Designing a minibinder for a universal stress protein

The target is a universal stress protein from Rhodospirillaceae.

Target sequence: MTRETTADTKGNVRADRRRTKFLTVVDDTPESRVALRFAASRAAKVGGGVAVLRVIQAGDDNQQWLAVAEAMREEARDEAERLLRDLAAQVKERTGLVPEVIIREGTLRSELLRLITEDPDIRILVLGAAPGPDGPGPLVTALAGQMPGDFRIPVTVVPGKLTDEEIEQLT

Starting binder sequence: SKQLYFLFIKYKKGGKVVKGQKRKVKVKDLDFKEVVLEIEVLNVFPVDDEDNKRVIALVKYKDEDGNELVTYFIAIEVN

This is the structural model for those sequences.
């Protein structure tokens, strides 16, 4: 993507708003699905895009059998592909957007940072929080500890109990 | 209307984030505009990080219409 000059007000507004990608990270929690719905609803309203990241963690580090380790990785990747295909279809049905779906293998920190560095159109990270007062759930907790202090894109944390109607109102 | 804000906040020097604390913090809204919120810390959850500088804070704040909202901030404490 070519950066437009600061003197072009028409191009600046259109390029900045219409090419902003909202990134969400999907794990197995229901709150990550709320975060995706929020990101997609907001992206649709501002003419932006959605990127969905699933990180497959490294295999069992106690696993000594390479064939078993590879089979576990292949199954995890197949599951991620099925999940992301289903979520992309839901996003398209709800908003008309076709999200970018991204599967990475590694640690959440490394793959998230690499993705944001690789794709400067990713301008916002959206995370979902577990309902209730007992903590924000495993994804927010992991990222709070792992993100560098100089993390350069904004992060929003949305309540995992938001209804579709509330998401529409907030976006 | 309800509003949500971008909530990864660095606290500058000094002070712990503690339950019951009220303070003003700078955040960005979803249009990337800077807004100052008054927050009340309802709870604090520790985070394991390399420098032991971070906490997760459950906070209460009011939106521009006066509605109370509760959410999480990621805050950096300076030791």
């Amino acid at each position: 993507m070519t950066r437009e000059t600061t003197a072009d007000t028409k191009g600046n507004v259109r390029a900045d708003r219409r090419r902003t990608k909202f990134l969400t990270v999907v794990d197995d929690t229901p709150e990550s699905r709320v975060a995706l719905r929020f990101a997609a609803s907001r992206a649709a309203k501002v003419g932006g895009g959605v990127a969905v990241l699933r990180v497959i963690q490294a295999g069992d580090d106690n696993q000594q059998w390479l064939a078993v380790a590879e089979a576990m990785r292949e199954e995890a990747r197949d599951e991620a592909e099925r999940l992301l295909r289903d979520l992309a279809a839901q996003v398209k049905e709800r908003t008309g957007l076709v999200p970018e779906v991204i599967i990475r293998e590694g640690t959440l920190r490394s793959e998230l940072l690499r993705l944001i560095t690789e794709d400067p159109d990713i301008r916002i990270l959206v995370l979902g929080a577990a309902p209730g007062p007992d903590g924000p759930g495993p994804l927010v907790t992991a990222l709070a500890g792992q993100m560098p202090g100089d993390f350069r894109i904004p992060v929003t944390v949305v309540p995992g109990k938001l209804t579709d109607e509330e998401i529409e109102q907030l976006t | 209307s309800k509003q949500l804000y971008f909530l990864f906040i660095k606290y500058k020097k000094g002070g712990k984030v503690v339950k019951g604390q009220k303070r003003k913090v700078k955040v960005k809204d979803l249009d990337f505009k800077e807004v100052v919120l008054e927050i009340e810390v309802l709870n604090v959850f520790p985070v394991d990080d390399e420098d032991n500088k971070r906490v997760i804070a459950l906070v209460k704040y009011k939106d521009e219409d006066g509605n109370e909202l509760v959410t999480y901030f990621i805050a950096i404490e300076v030791n």

All structures and outcomes here are computed predictions rather than measurements, and real binding may differ.

The first variant puts F45N into the binder, and predicted binding is weaker. F45, on the binder's third strand, lies against D134 and G135 in a target loop. With asparagine there, the binder cannot be placed reliably on the target. Glycine leaves the backbone open to a flat ring, and a small amide probably covers that surface poorly.

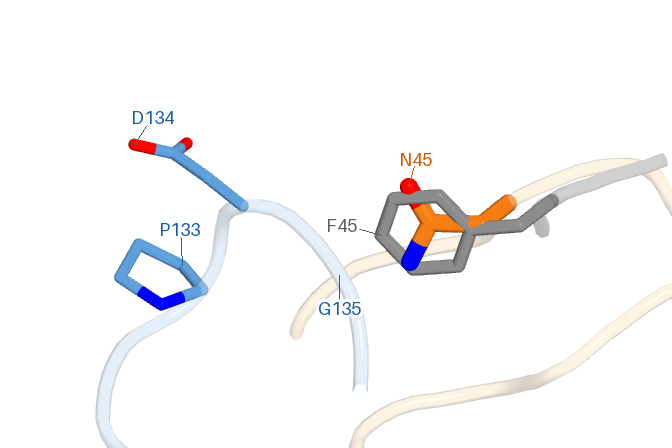
Binder substitution F45N, with the old side chain in gray, the new one in orange and target residues P133, D134 and G135 in blue. The close-ups each come from a single predicted structure, whose polar contacts are dashed; a bond that most other predictions lack is treated as absent in the text.

With R54M, predicted affinity falls sharply. R54, on the binder's fourth strand, hydrogen bonds to the backbone of target A144 and M147. Methionine is long and flexible but has no side-chain donor for these bonds, which may be why the variant has no dependable binding position.

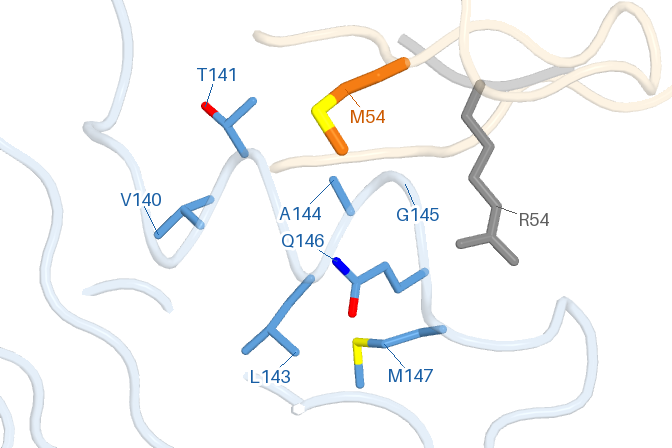
R54M laid onto the earlier design's pose, near target V140, T141 and L143 through M147.

D31V weakens predicted binding. In a binder loop, D31 forms a salt bridge with target R42. Valine cannot pair with that positive charge, and the modelled complex becomes uncertain, suggesting that the salt bridge helps position the binder.

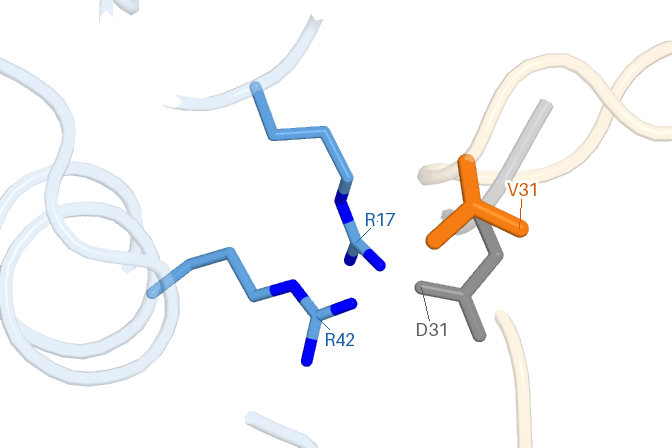
D31V with target R17 and R42.

Predicted binding is much weaker with R54V. Valine is short and nonpolar, unable to make arginine's hydrogen bonds to target A144 and M147, and no convincing arrangement of the two chains emerges. Since a long and a short hydrophobic residue fare alike, the likely loss is arginine's polar tip.

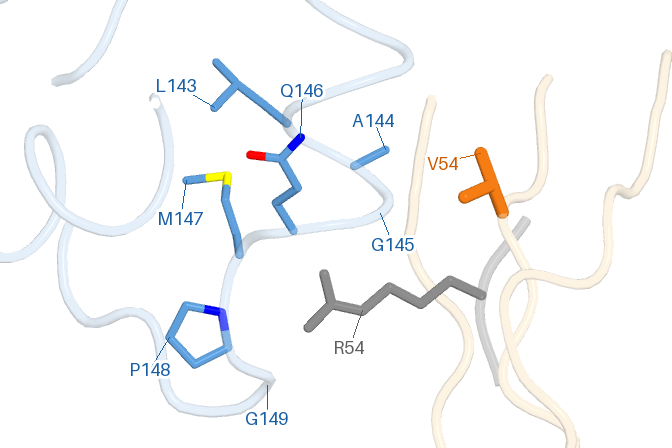
R54V laid onto the earlier design's pose, beside target L143 through G149.

With T71N, predicted affinity rises. T71, on the binder's fifth strand, hydrogen bonds to the backbone of target V157. Asparagine keeps that bond and also rests against target P159, while binder L30 gains contact with target T156. Its polar group sits farther from the main chain than threonine's, which may allow a closer fit without sacrificing the bond. This variant replaces the starting binder as the best design so far.

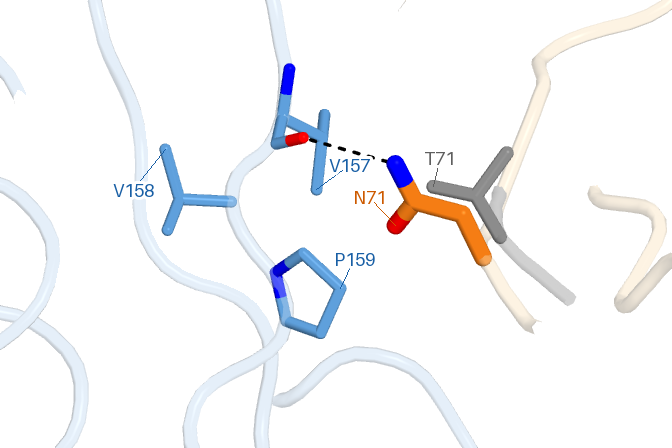
T71N with target V157, V158 and P159.

Adding F32Y leaves predicted binding essentially unchanged. F32, on the binder's third strand, sits against target I124 and P154. Tyrosine keeps the P154 contact and trades the one with I124 for a hydrogen bond to the backbone of target R123. Binder F6 also loses touch with target V155 and T156. The new bond and the lost packing may roughly cancel, and the substitution is not kept.

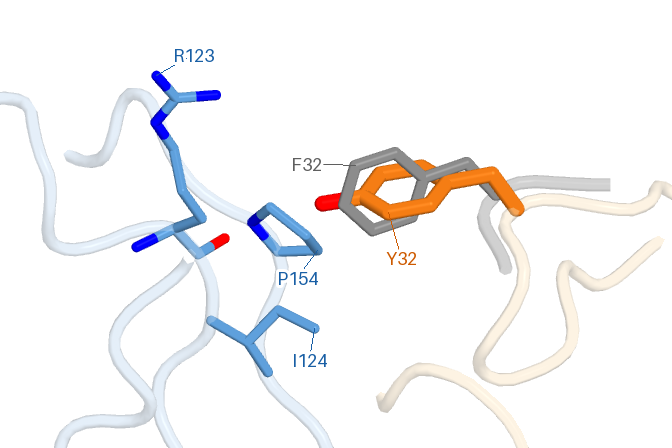
F32Y with target R123, I124 and P154.

L30A brings a large fall in predicted affinity. From a binder loop, L30 reaches target F38 on a helix and T156 on a strand, whereas alanine only grazes target R42. The effect spreads: binder K2 loses its salt bridge with target E166, and binder L4 loses contact with target V158 and P159. Leucine's bulk seems both to cover a patch of the target and to help seat the binder's N-terminal segment.

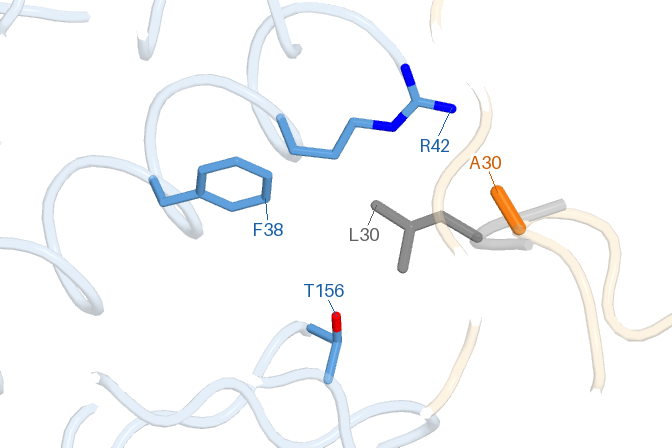
L30A with target F38, R42 and T156.

F45M makes predicted binding weaker. Where the phenylalanine ring covers target D134 and G135, methionine just brushes G135. Hydrophobic character alone therefore seems insufficient here. Together with the asparagine result, this points to a preference for a broad, rigid face against the loop.

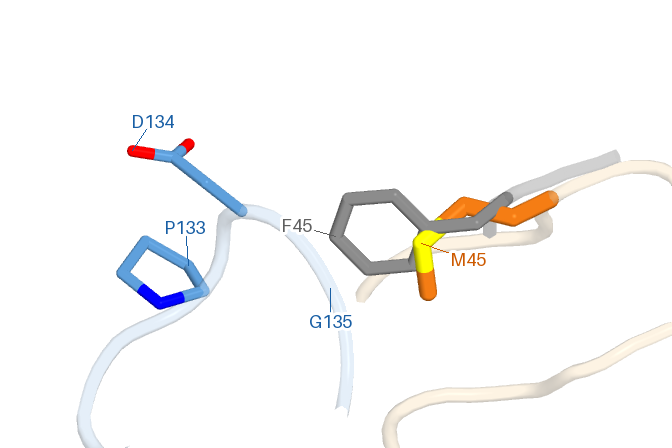
F45M with target P133, D134 and G135.

The next variant combines R54N/Y72R, and predicted affinity falls steeply. Before the change, R54 bonds to the backbone of target A144 and M147. Y72, on the binder's fifth strand, nestles against target A129, G135 and P136 and hydrogen bonds to the backbone of G132 and G135. Afterward, the binder's placement is too uncertain to assign contacts. Asparagine may be too short for the first role and arginine too flexible for the second, but their effects cannot be separated.

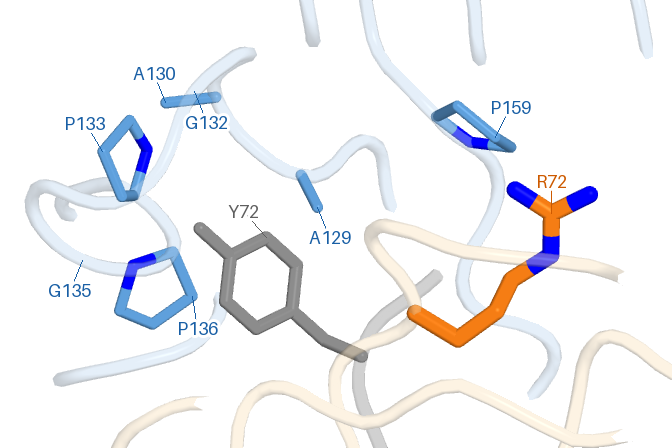
Y72R among target A129, A130, G132, P133, G135, P136 and P159.

With K2L/E64K, predicted binding is much stronger. Both positions lie in binder loops. K2 forms a salt bridge with target E166 and leans on target L170, and leucine retains only the L170 contact. Position 64 has no lasting contact with the target as either glutamate or lysine. Elsewhere, binder F6 loses its contacts with target V155 and T156.

These contacts do not explain so large a gain. Leucine may be a better neighbor for the nonpolar target L170, and the charge reversal at binder position 64 could act at a distance, but neither substitution is tested alone. Both join T71N in the best design so far.

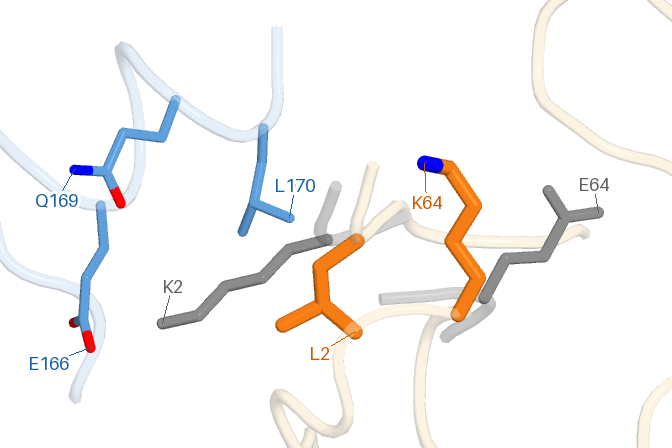
K2L/E64K, with target E166, Q169 and L170 drawn.

Y72K greatly weakens predicted binding. Tyrosine supplies packing against target A129, G135 and P136 along with hydrogen bonds to the G132 and G135 backbone, and with lysine the binder has no well-defined position. Lysine can donate hydrogen bonds, but it lacks a ring to lay against glycine and proline. That probably matters here, and it would apply to the earlier arginine too.

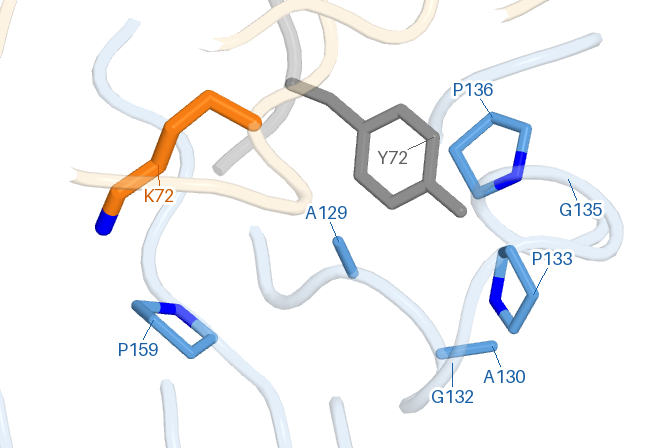
Y72K among target A129, A130, G132, P133, G135, P136 and P159.

Predicted affinity falls a long way with F45Y. Tyrosine stays on target G135 but gives up D134. Packing also shifts elsewhere: binder L4, L7 and L58 lose contact with target P159, V155 and P133, respectively, while binder F6 and L7 gain target T156 and binder F8 gains target V155. A ring alone is apparently not enough. The added hydroxyl may fit poorly beside the loop and nudge the whole binder.

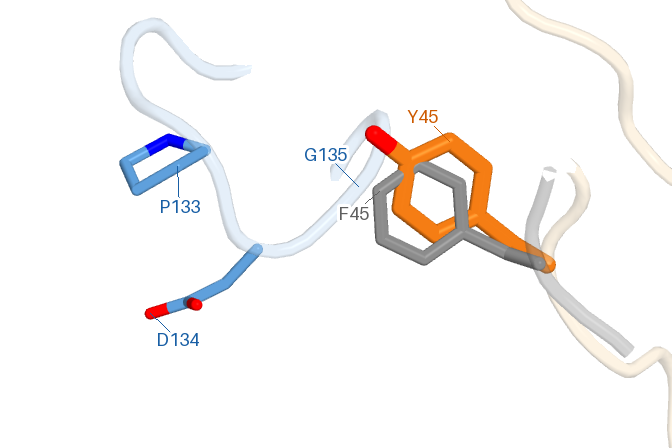
F45Y with target P133, D134 and G135.

L30A is tried again, now alongside K2L/E64K/T71N, and predicted binding is far weaker. As before, leucine's contacts with target F38 and T156 give way to a glancing touch on R42. This time binder L58 loses target P133 and binder N71 loses its packing against target V157 and P159, although binder I56 gains target T141. The distant losses differ between the two backgrounds, so the missing leucine bulk is the likeliest shared cause.

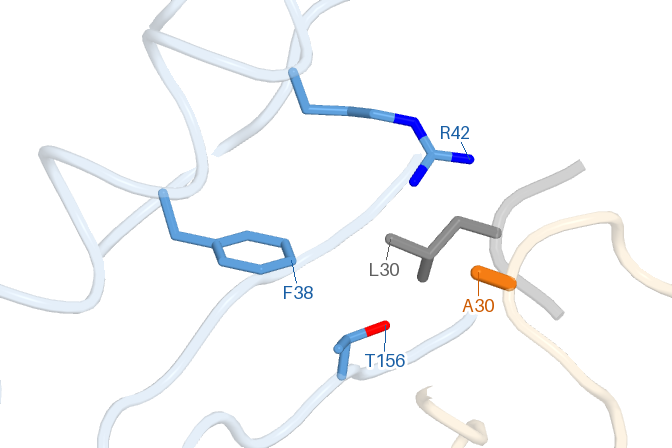
L30A beside target F38, R42 and T156.

When R54V is repeated on the best design so far, predicted affinity falls heavily. Valine again has nothing to offer the backbone of target A144 and M147, and the complex cannot be modelled with confidence. The substitutions kept elsewhere do not appear to make this arginine dispensable.

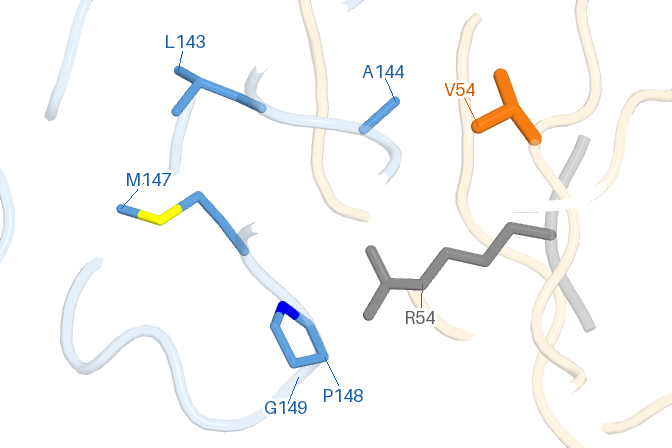
R54V laid onto the earlier design's pose, with target L143, A144, M147, P148 and G149.

F45H/R54K gives much weaker predicted binding. Histidine preserves the packing against target D134 and G135 and adds hydrogen bonds to the backbone of P133 and G135. Lysine keeps arginine's bonds to target A144 and M147, and binder N43 gains a bond to the backbone of target P133. The contacts do not account for the loss, and either substitution could be responsible. In general, burying a polar group costs it its bonds to water, so added hydrogen bonds need not bring a net gain.

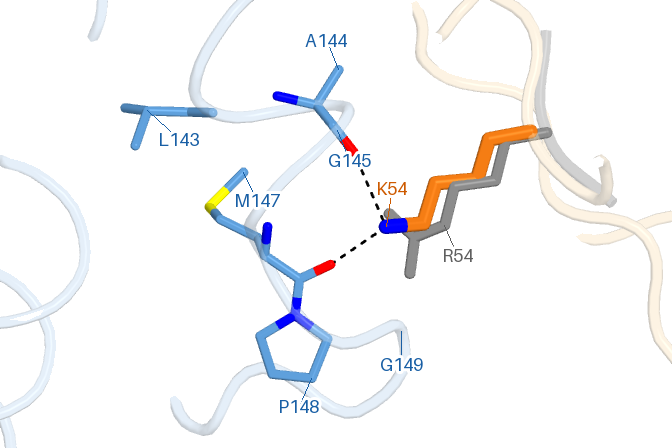
R54K with target L143, A144, G145, M147, P148 and G149.

For L7H/L58V, predicted affinity falls sharply. L7, in the binder's N-terminal loop, makes a main-chain hydrogen bond with target V155 and touches V155 and V157. Histidine keeps that bond and the V157 contact, loses the V155 packing and adds a hydrogen bond to the V157 backbone. On the binder's fourth strand, shortening L58 to valine removes its contact with target P133.

Binder L4 also loses target V158 and P159, and binder L30 loses target T156, while binder V47 and I56 pick up target G145 and V140, respectively. This suggests a shift in how the binder sits, which could come from either substitution or both.

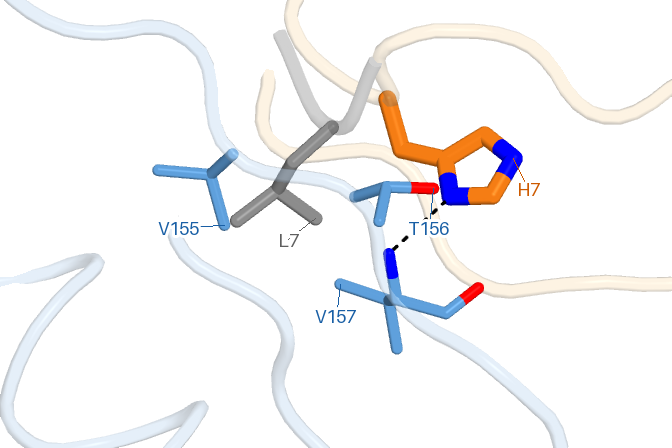
L7H with target V155, T156 and V157.

F8M leaves predicted binding far weaker. F8, on the binder's first strand, makes only light contact with target M147 and V155, and methionine settles against target P148 instead. Binder F6 gains target T156, while binder N71 loses its packing against target V157. These modest changes do not readily explain the size of the effect. The ring may help support the binder's own structure near the interface.

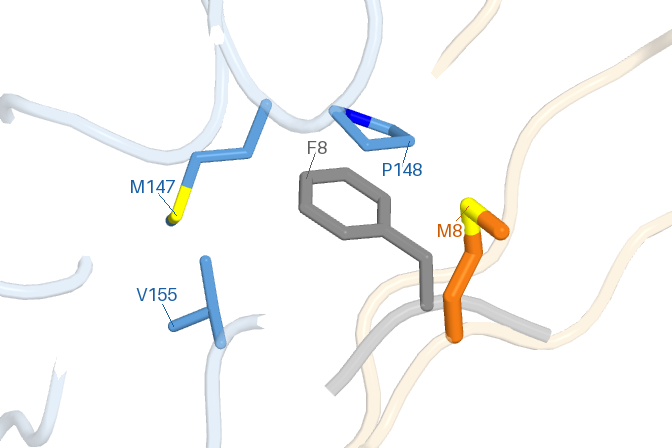
F8M with target M147, P148 and V155.

With L7A, predicted binding is stronger. Alanine keeps the main-chain hydrogen bond to target V155 and the contact with V157, while giving up leucine's packing against V155. Binder F8 now rests against V155, and binder L69 gains contact with target L170. A backbone bond does not require a large side chain, and the smaller residue may leave its neighbors room to settle. L7A is kept.

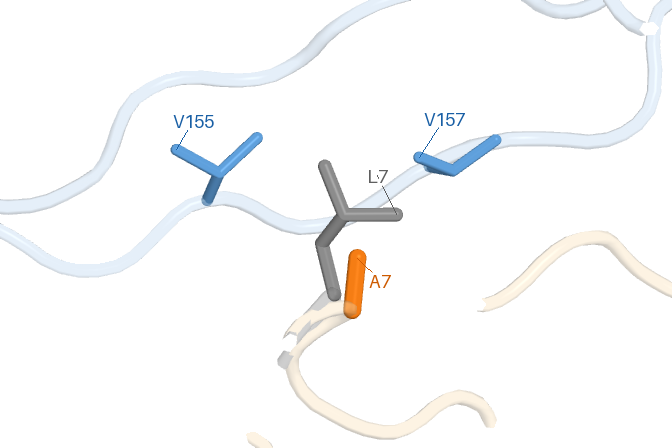
L7A with target V155 and V157.

The best design overall carries K2L/L7A/E64K/T71N. Its predicted binding is much stronger than that of the starting binder, and its interface is modelled with confidence.

Final binder sequence: SLQLYFAFIKYKKGGKVVKGQKRKVKVKDLDFKEVVLEIEVLNVFPVDDEDNKRVIALVKYKDKDGNELVNYFIAIEVN

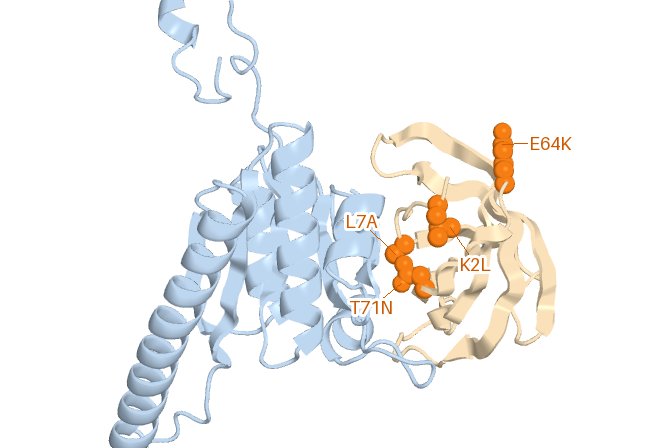
The whole final complex, with the target in pale blue, the binder in pale orange and the side chains that differ from the start as orange spheres.

The predictions favor a binder that combines hydrogen bonds to the target's backbone with well-fitted nonpolar packing. Along the target strand from V155 to P159, binder Y5 and A7 bond through their main chains, and N71 adds both a hydrogen bond and packing. Alanine is preferred to leucine at position 7, and asparagine to threonine at 71. Binder L4 and L30 cover target F38, and trimming L30 to alanine is very costly. Beside it, the acidic D31 pairs with target R42 and is favored over valine. Binder F6 and F32 cover target I124 and P154, with tyrosine tolerated at 32.

Against the target loop from G132 to P136, the predictions favor particular aromatic residues: phenylalanine at binder position 45, over asparagine, methionine and even tyrosine, and tyrosine at 72, over lysine. Arginine at binder position 54 engages the backbone of target A144 and M147, and nonpolar replacements there are strongly disfavored. Binder F8 is worth keeping even where its contacts look slight, and K2L/E64K is supported only as a pair. For stronger predicted binding, avoid stripping away these rings, the bulk of L30 or the charges at 31 and 54, and do not assume that an extra hydrogen bond will outweigh lost packing.